SH3 domain-binding glutamic acid-rich-like protein 3 is a small protein with a thioredoxin-like fold. The site addressed here by an 89-residue minibinder combined loops of small and hydrophobic residues with arginines from neighboring helices.

Target sequence: MSIKLYYTTVTASREVKSQQAEVMRILESKSIRYELIDISVGGAIRDEMRSKSGNPTAIPPQIFNEDQYCGNYEMFTEAVEADTVEQFLKIA

Starting binder: SMSDEEIYERLKDQNFVFDILDFIEKSEKIGKENGGDQEVIDKARYLMKLMKQNFEDDEELIRKIIKALKELNYEMEKKYGFTFEIVLQ

In silico complex, binder last:
Amino acid sequence: MSIKLYYTTVTASREVKSQQAEVMRILESKSIRYELIDISVGGAIRDEMRSKSGNPTAIPPQIFNEDQYCGNYEMFTEAVEADTVEQFLKIA
Amino acid sequence: SMSDEEIYERLKDQNFVFDILDFIEKSEKIGKENGGDQEVIDKARYLMKLMKQNFEDDEELIRKIIKALKELNYEMEKKYGFTFEIVLQ
């Protein structure tokens, strides 16, 4: 099982930067291991993220367990508020 | 064609930033496939180098990005008929 966080290092959006950082912070605070996948390195990786999420205009952060889409930032924060992050990540 | 100020405001839109990254990637690929057009390759790499810096709220860096984008676009249109506007479609 491998949690993957698709993110971007190329952005002028304060919102995108903040959301990506908050996801990382929460995963780390719960000792959940994850990989970072930088979609700014090529269009093919971004297209993969969008295809697998079922959203052709998706922007980071997007959270996966292997190839299974878990959700975006809003869905993640809903899981945090409900104390169901492990269920959201499909690891519980 | 887009004005400098229009580009400046659009850089806040993440999808617009991704369109620029696509333009860079495709421009570099075209340059390599057409006999190693080093002028195009260098311009694409220079623009990517700028884009990788933290340009949020940095007007000077943003202006450099705009200039580099327009210079690459001019060369690509002139040599290959490929433009950033095509990427935006």

The binder's second helix, including Gln14, Phe18 and Asp22, ran across target Val10, Ile59 and Arg46, while the loop after its third helix lay near target Ala12 and Arg14. Each variant was made from, and compared with, the best design so far, called the parent. All structures and binding outcomes here were computed, not measured.

## Variant 1

Owing to three swaps, asparagine 54 to leucine, glutamate 56 to alanine and glutamate 77 to leucine, the modelled complex strengthened. Leu54 traded a hydrogen bond to target Lys17 for packing against target Val10, Thr11 and Ala12. Ala56 gave up salt bridges to target Arg14 and Lys17, and position 77, in the fourth helix, made no lasting contact either way. Hydrophobic burial may have outweighed the lost polar bonds, though no swap was tested alone. This variant became the parent.

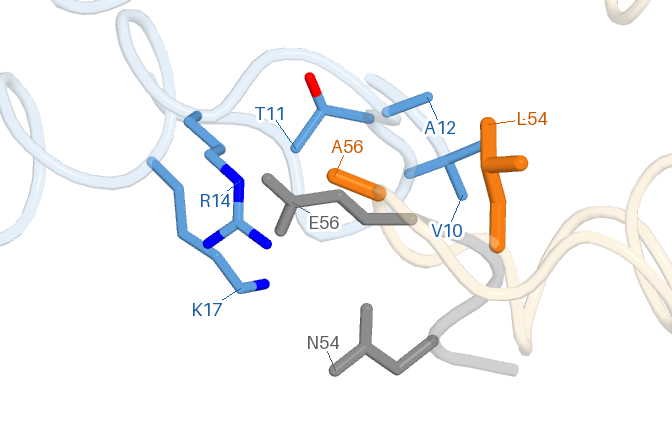
Asparagine 54 to leucine and glutamate 56 to alanine, with old side chains gray, new ones orange, and target Val10, Thr11, Ala12, Arg14 and Lys17 blue. Throughout, dashed lines are the polar contacts of just the one model drawn; the text follows the consensus of the predictions, so the two can differ.

## Variant 2

Relative to the parent, aspartate 22 to proline greatly weakened the predicted association. Asp22 had formed a salt bridge with target Arg46, and the variant could not be placed reliably. Proline removed the charge and probably also distorted the second helix.

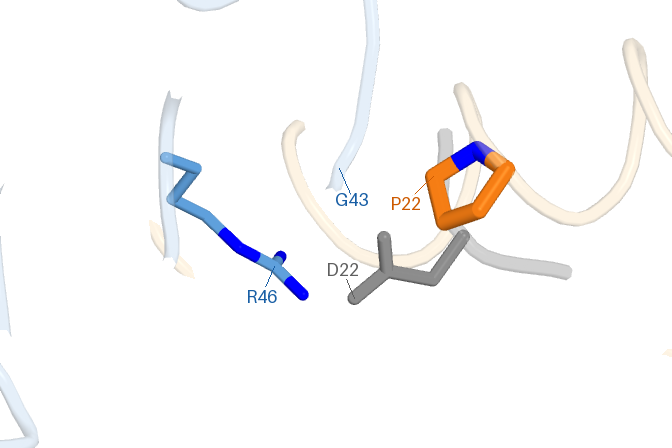
Aspartate 22 to proline, beside target Gly43 and Arg46.

## Variant 3

Introducing methionine 51 to arginine was predicted to lower binding. This third-helix position kept its contact with target Val10 and added a hydrogen bond to the target's Thr11 backbone, but binder Asp57 lost its salt bridge to target Arg14. The new bond may not have repaid the cost of placing a charge beside valine.

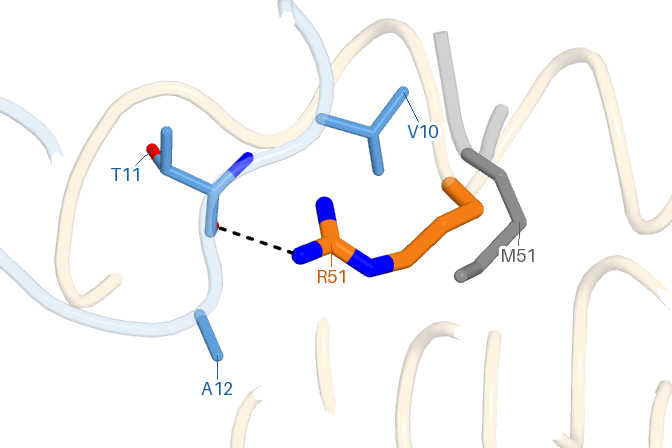
Methionine 51 to arginine, beside target Val10, Thr11 and Ala12.

## Variant 4

With glutamine 14 to phenylalanine, phenylalanine 18 to asparagine and leucine 54 to phenylalanine, predicted binding went down sharply. Phe14 reached target Ile39, Ile59 and Pro60 but lacked glutamine's hydrogen bonds to target Val10 and Thr11. Asn18 kept only target Arg46 from a broad patch, and Phe54 lost target Val10. A ring at 14 apparently could not make up for these losses.

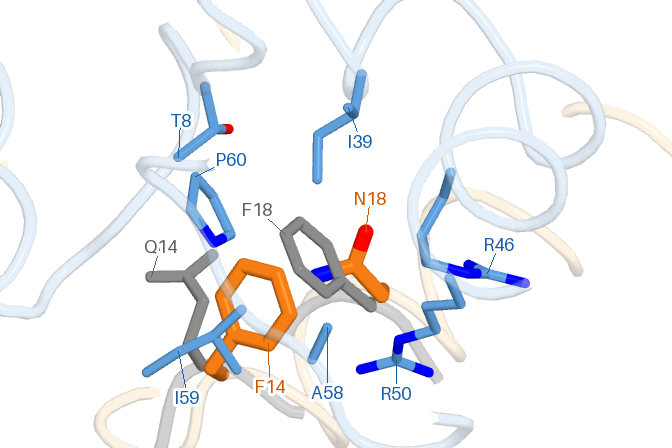
Glutamine 14 to phenylalanine and phenylalanine 18 to asparagine, near target Ile39, Arg46, Ile59 and Pro60.

## Variant 5

Carrying asparagine 15 to histidine, the binder was expected to bind about as well as the parent. Hydrogen bonds to the target's Arg50 and Thr57 backbone gave way to packing against its Thr57 and Ile59, seemingly an even trade. The parent kept Asn15.

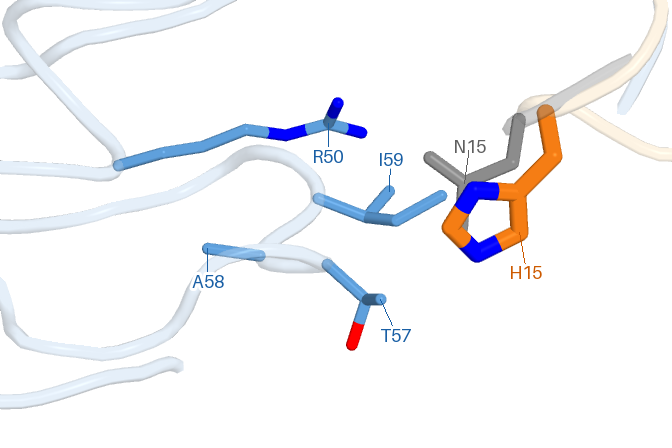
Asparagine 15 to histidine, near target Arg50, Thr57 and Ile59.

## Variant 6

Owing to the swap of glutamine 14 to methionine, the modelled complex weakened. Met14 lay against target Thr11, Val16, Ile59 and Pro60 without the amide's hydrogen bonds, and binder Phe18 shifted from target Thr8, Ile59 and Pro60 toward Arg50. This suggested that glutamine's polar tip helped to position the helix.

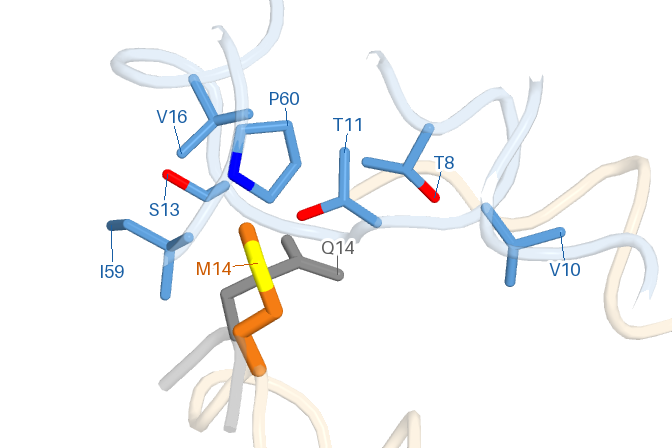
Glutamine 14 to methionine, among target Val10, Thr11, Val16, Ile59 and Pro60.

## Variant 7

Relative to the parent, leucine 11 to asparagine, glutamine 14 to glycine and leucine 54 to phenylalanine weakened the computed association severely. Position 11, in the first helix, still only grazed target Ala12. Gly14 kept none of glutamine's contacts and may have loosened its helix, while Phe54 again missed target Val10.

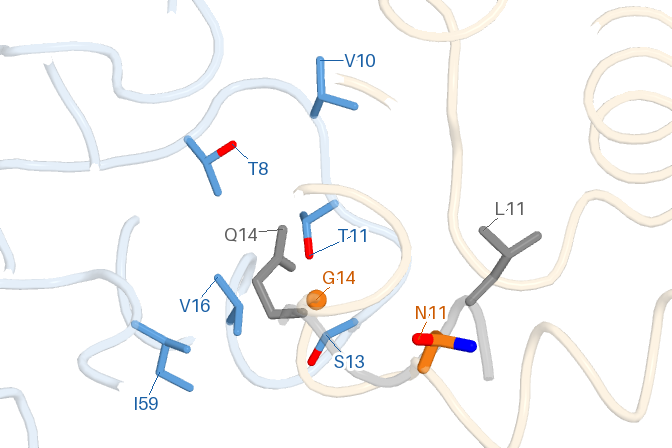
Leucine 11 to asparagine and glutamine 14 to glycine, with target Val10, Thr11 and Ile59.

## Variant 8

Introducing valine 17 to methionine lowered predicted binding steeply. Met17, in the second helix, kept target Val10 and also reached target Thr11, so the contacts did not explain the drop. The longer side chain may have crowded a space suited to valine.

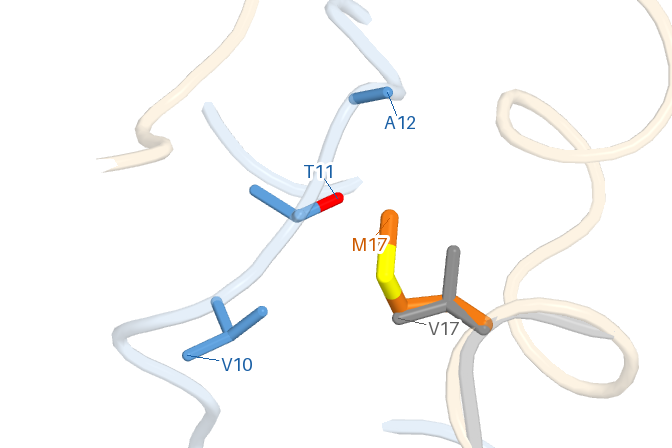
Valine 17 to methionine, beside target Val10, Thr11 and Ala12.

## Variant 9

With phenylalanine 55 to glutamine, computed binding went up. Both versions of this loop residue merely brushed target Thr11 and Ala12, leaving no local explanation. Farther away, binder Leu21 gained contact with target Arg46 and binder Glu25 formed a salt bridge to it, while Phe18 lost target Ile59. The binder may have settled a little differently. This variant became the parent.

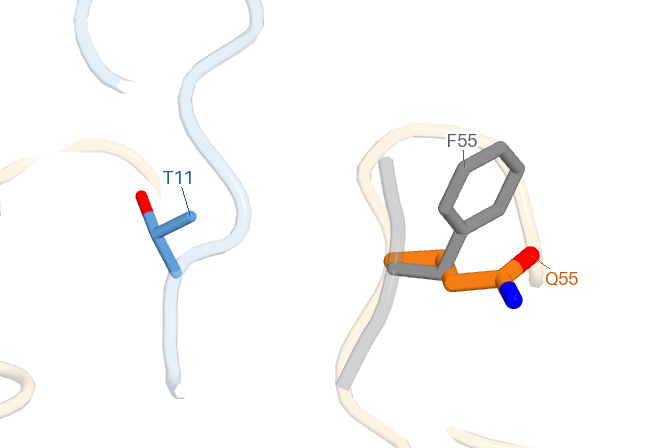
Phenylalanine 55 to glutamine, near target Thr11.

## Variant 10

Carrying phenylalanine 18 to tryptophan, glutamate 25 to asparagine and methionine 51 to lysine, the design was predicted to be a far weaker binder than the parent. No dependable bound structure emerged. Tryptophan may have overfilled the patch at target Ile39 and Pro60, but the swaps also removed an acid facing target Arg46 and charged a position facing target Val10.

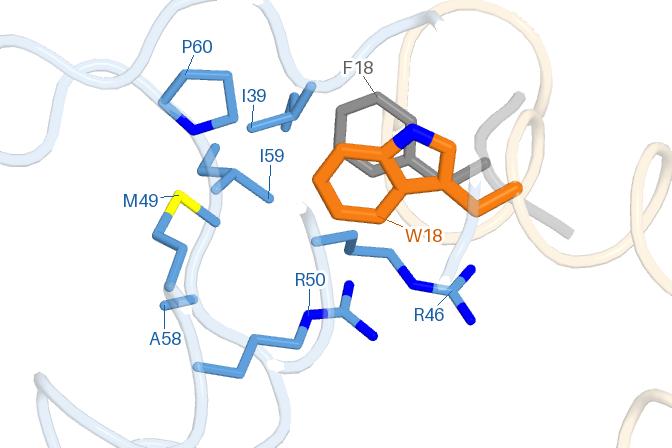
Phenylalanine 18 to tryptophan, among target Ile39, Arg46, Ile59 and Pro60.

## Variant 11

Owing to leucine 11 to lysine, leucine 54 to phenylalanine and aspartate 57 to tyrosine, the modelled complex weakened greatly. Lys11 stayed peripheral, Phe54 lost target Val10, and Tyr57 leaned against target Arg14 where aspartate had made a salt bridge. Binder Glu25 also parted from target Arg46, so poorer charge pairing plausibly contributed.

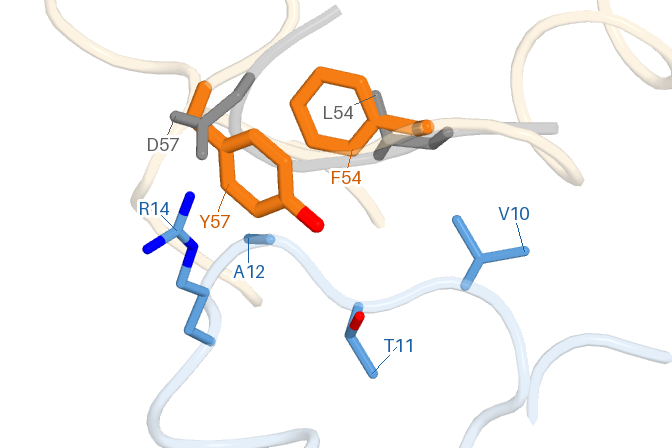
Leucine 54 to phenylalanine and aspartate 57 to tyrosine, near target Val10, Ala12 and Arg14.

## Variant 12

Relative to the parent, aspartate 22 to glutamate, lysine 52 to leucine and alanine 56 to valine left the predicted association much weaker. Glu22 preserved the salt bridge to target Arg46. Leu52 met target Val10 as binder Met51 left it, Val56 withdrew from target Arg14, and Gln14 moved a hydrogen bond from target Thr11 to Ala12. Together the swaps seemed to shift the fit, with no single clear cause.

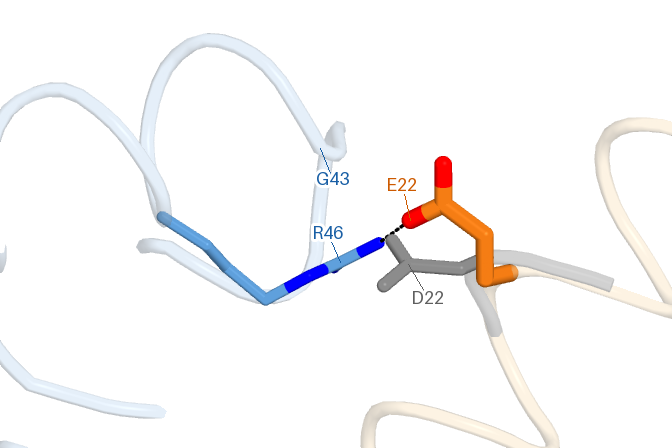
Aspartate 22 to glutamate, beside target Gly43 and Arg46.

## Variant 13

Introducing leucine 21 to tyrosine, glutamate 25 to asparagine and leucine 54 to methionine was expected to lower binding drastically. The modelled arrangement was too uncertain to read. In the parent, both leucines had touched target Val10 and Glu25 had bonded to target Gly43 and Arg46, so several supports may have gone at once.

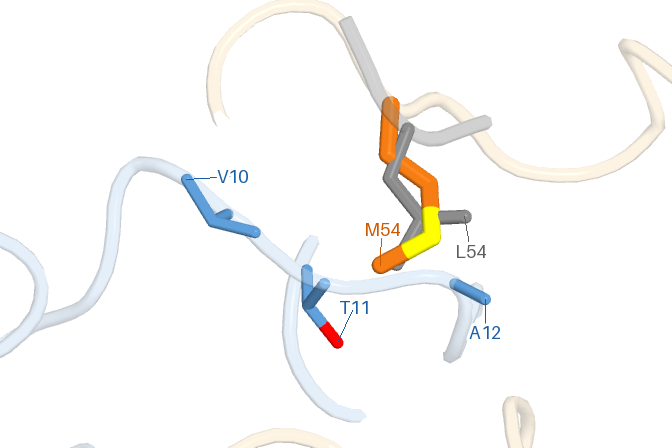
Leucine 54 to methionine, beside target Val10, Thr11 and Ala12.

## Variant 14

With leucine 11 to valine, glutamine 14 to leucine and leucine 21 to tyrosine, predicted binding fell a long way. Val11 remained marginal. Leu14 rested against target Ile59 and Pro60 without hydrogen bonds, and Tyr21 lost target Ser40 and Arg46 and only skimmed Val10. Binder Phe18 also left target Thr8 and Pro60, suggesting a displaced second helix.

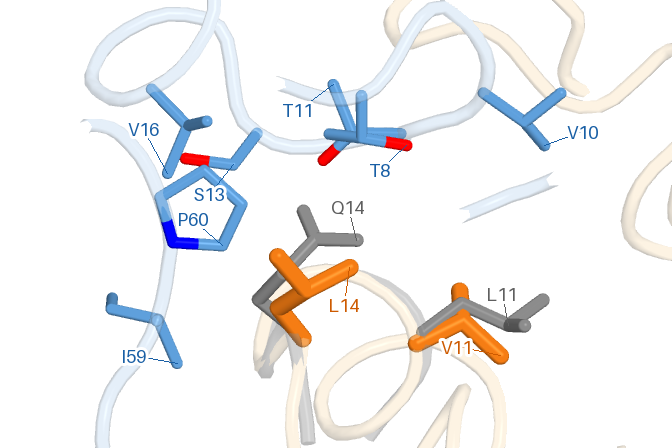
Leucine 11 to valine and glutamine 14 to leucine, with target Val10, Thr11, Ile59 and Pro60.

## Variant 15

Carrying glutamine 14 to histidine, leucine 21 to threonine and leucine 54 to isoleucine, the binder was computed to be much weaker than the parent. His14, although polar, kept only its contact with target Ile59, and the shorter Thr21 reached only target Val10. Ile54 lost that valine while its backbone bonded to target Lys17. Similar chemistry apparently did not replace the original reach and shape.

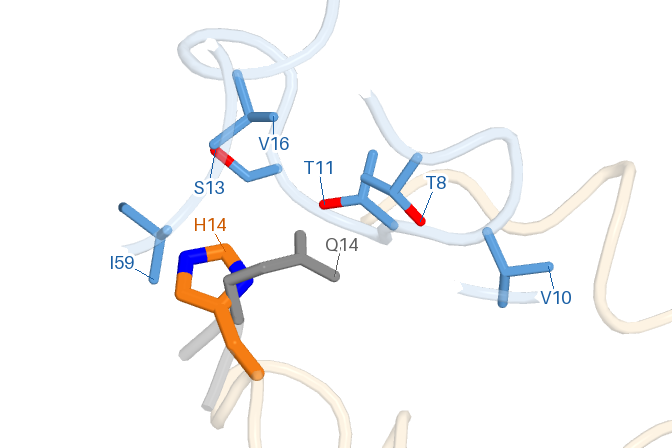
Glutamine 14 to histidine, near target Val10, Thr11 and Ile59.

## Variant 16

Owing to lysine 12 to methionine, leucine 21 to arginine and glutamate 25 to arginine, the modelled complex became far weaker. Met12, in the first helix, settled against target Ala12, and Arg21 exchanged leucine's packing for a hydrogen bond to the target's Ser40 backbone. Arg25 put a positive charge beside target Arg46, probably turning attraction into repulsion.

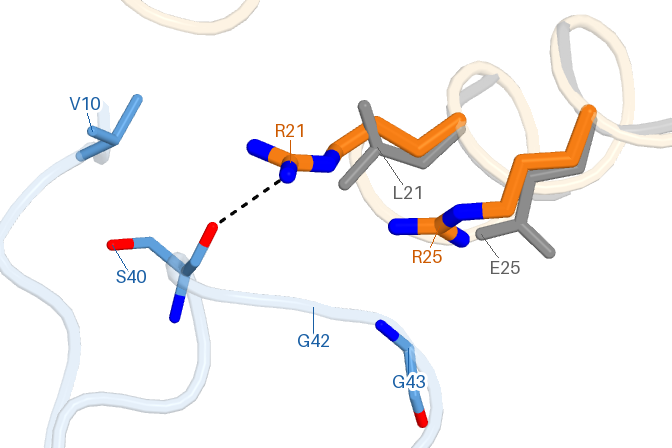
Leucine 21 to arginine and glutamate 25 to arginine, with the old binder overlaid on the new pose, near target Val10, Ser40, Gly42 and Gly43.

## The resulting design

The best design was variant 9, carrying Leu54, Gln55, Ala56 and Leu77, and it was predicted to bind far better than the starting binder.

Final sequence: SMSDEEIYERLKDQNFVFDILDFIEKSEKIGKENGGDQEVIDKARYLMKLMKQLQADDEELIRKIIKALKELNYEMLKKYGFTFEIVLQ

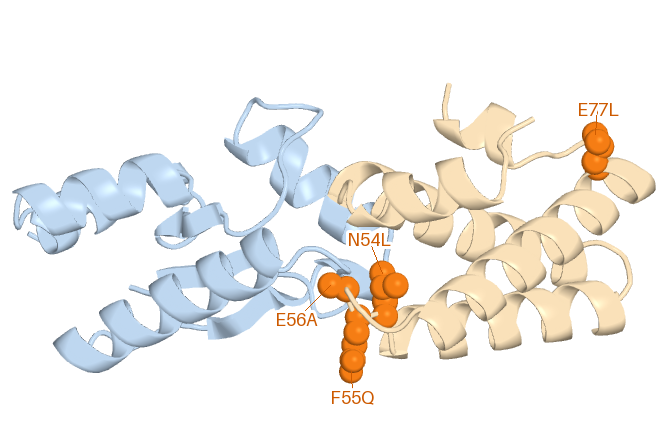
The whole final complex, with the target pale blue, the binder pale orange and side chains that differ from the start as orange spheres.

The predictions favored leaving the second helix's binding face intact. That meant glutamine at 14 to hydrogen-bond with the target's Val10 backbone and Thr11, compact valine at 17, phenylalanine at 18 against target Ile39 and Pro60, leucine at 21, and acids at 22 and 25 facing target Arg46. Position 15 accepted asparagine or histidine.

Beyond that helix, they favored Met51 and Leu54 around target Val10, Ala56 and Asp57 beside target Arg14, and glutamine over phenylalanine at 55. Both gains involved this binder loop, although the preferences at 18, 21, 25, 54, 56 and 57 rested on combined swaps.

The predictions argued against replacing Gln14, lengthening Val17, or placing proline at 22 or a positive charge at 51. Variants with aromatic rings at 21 or 54, or arginines at 21 and 25, also fared poorly, even when they made new contacts.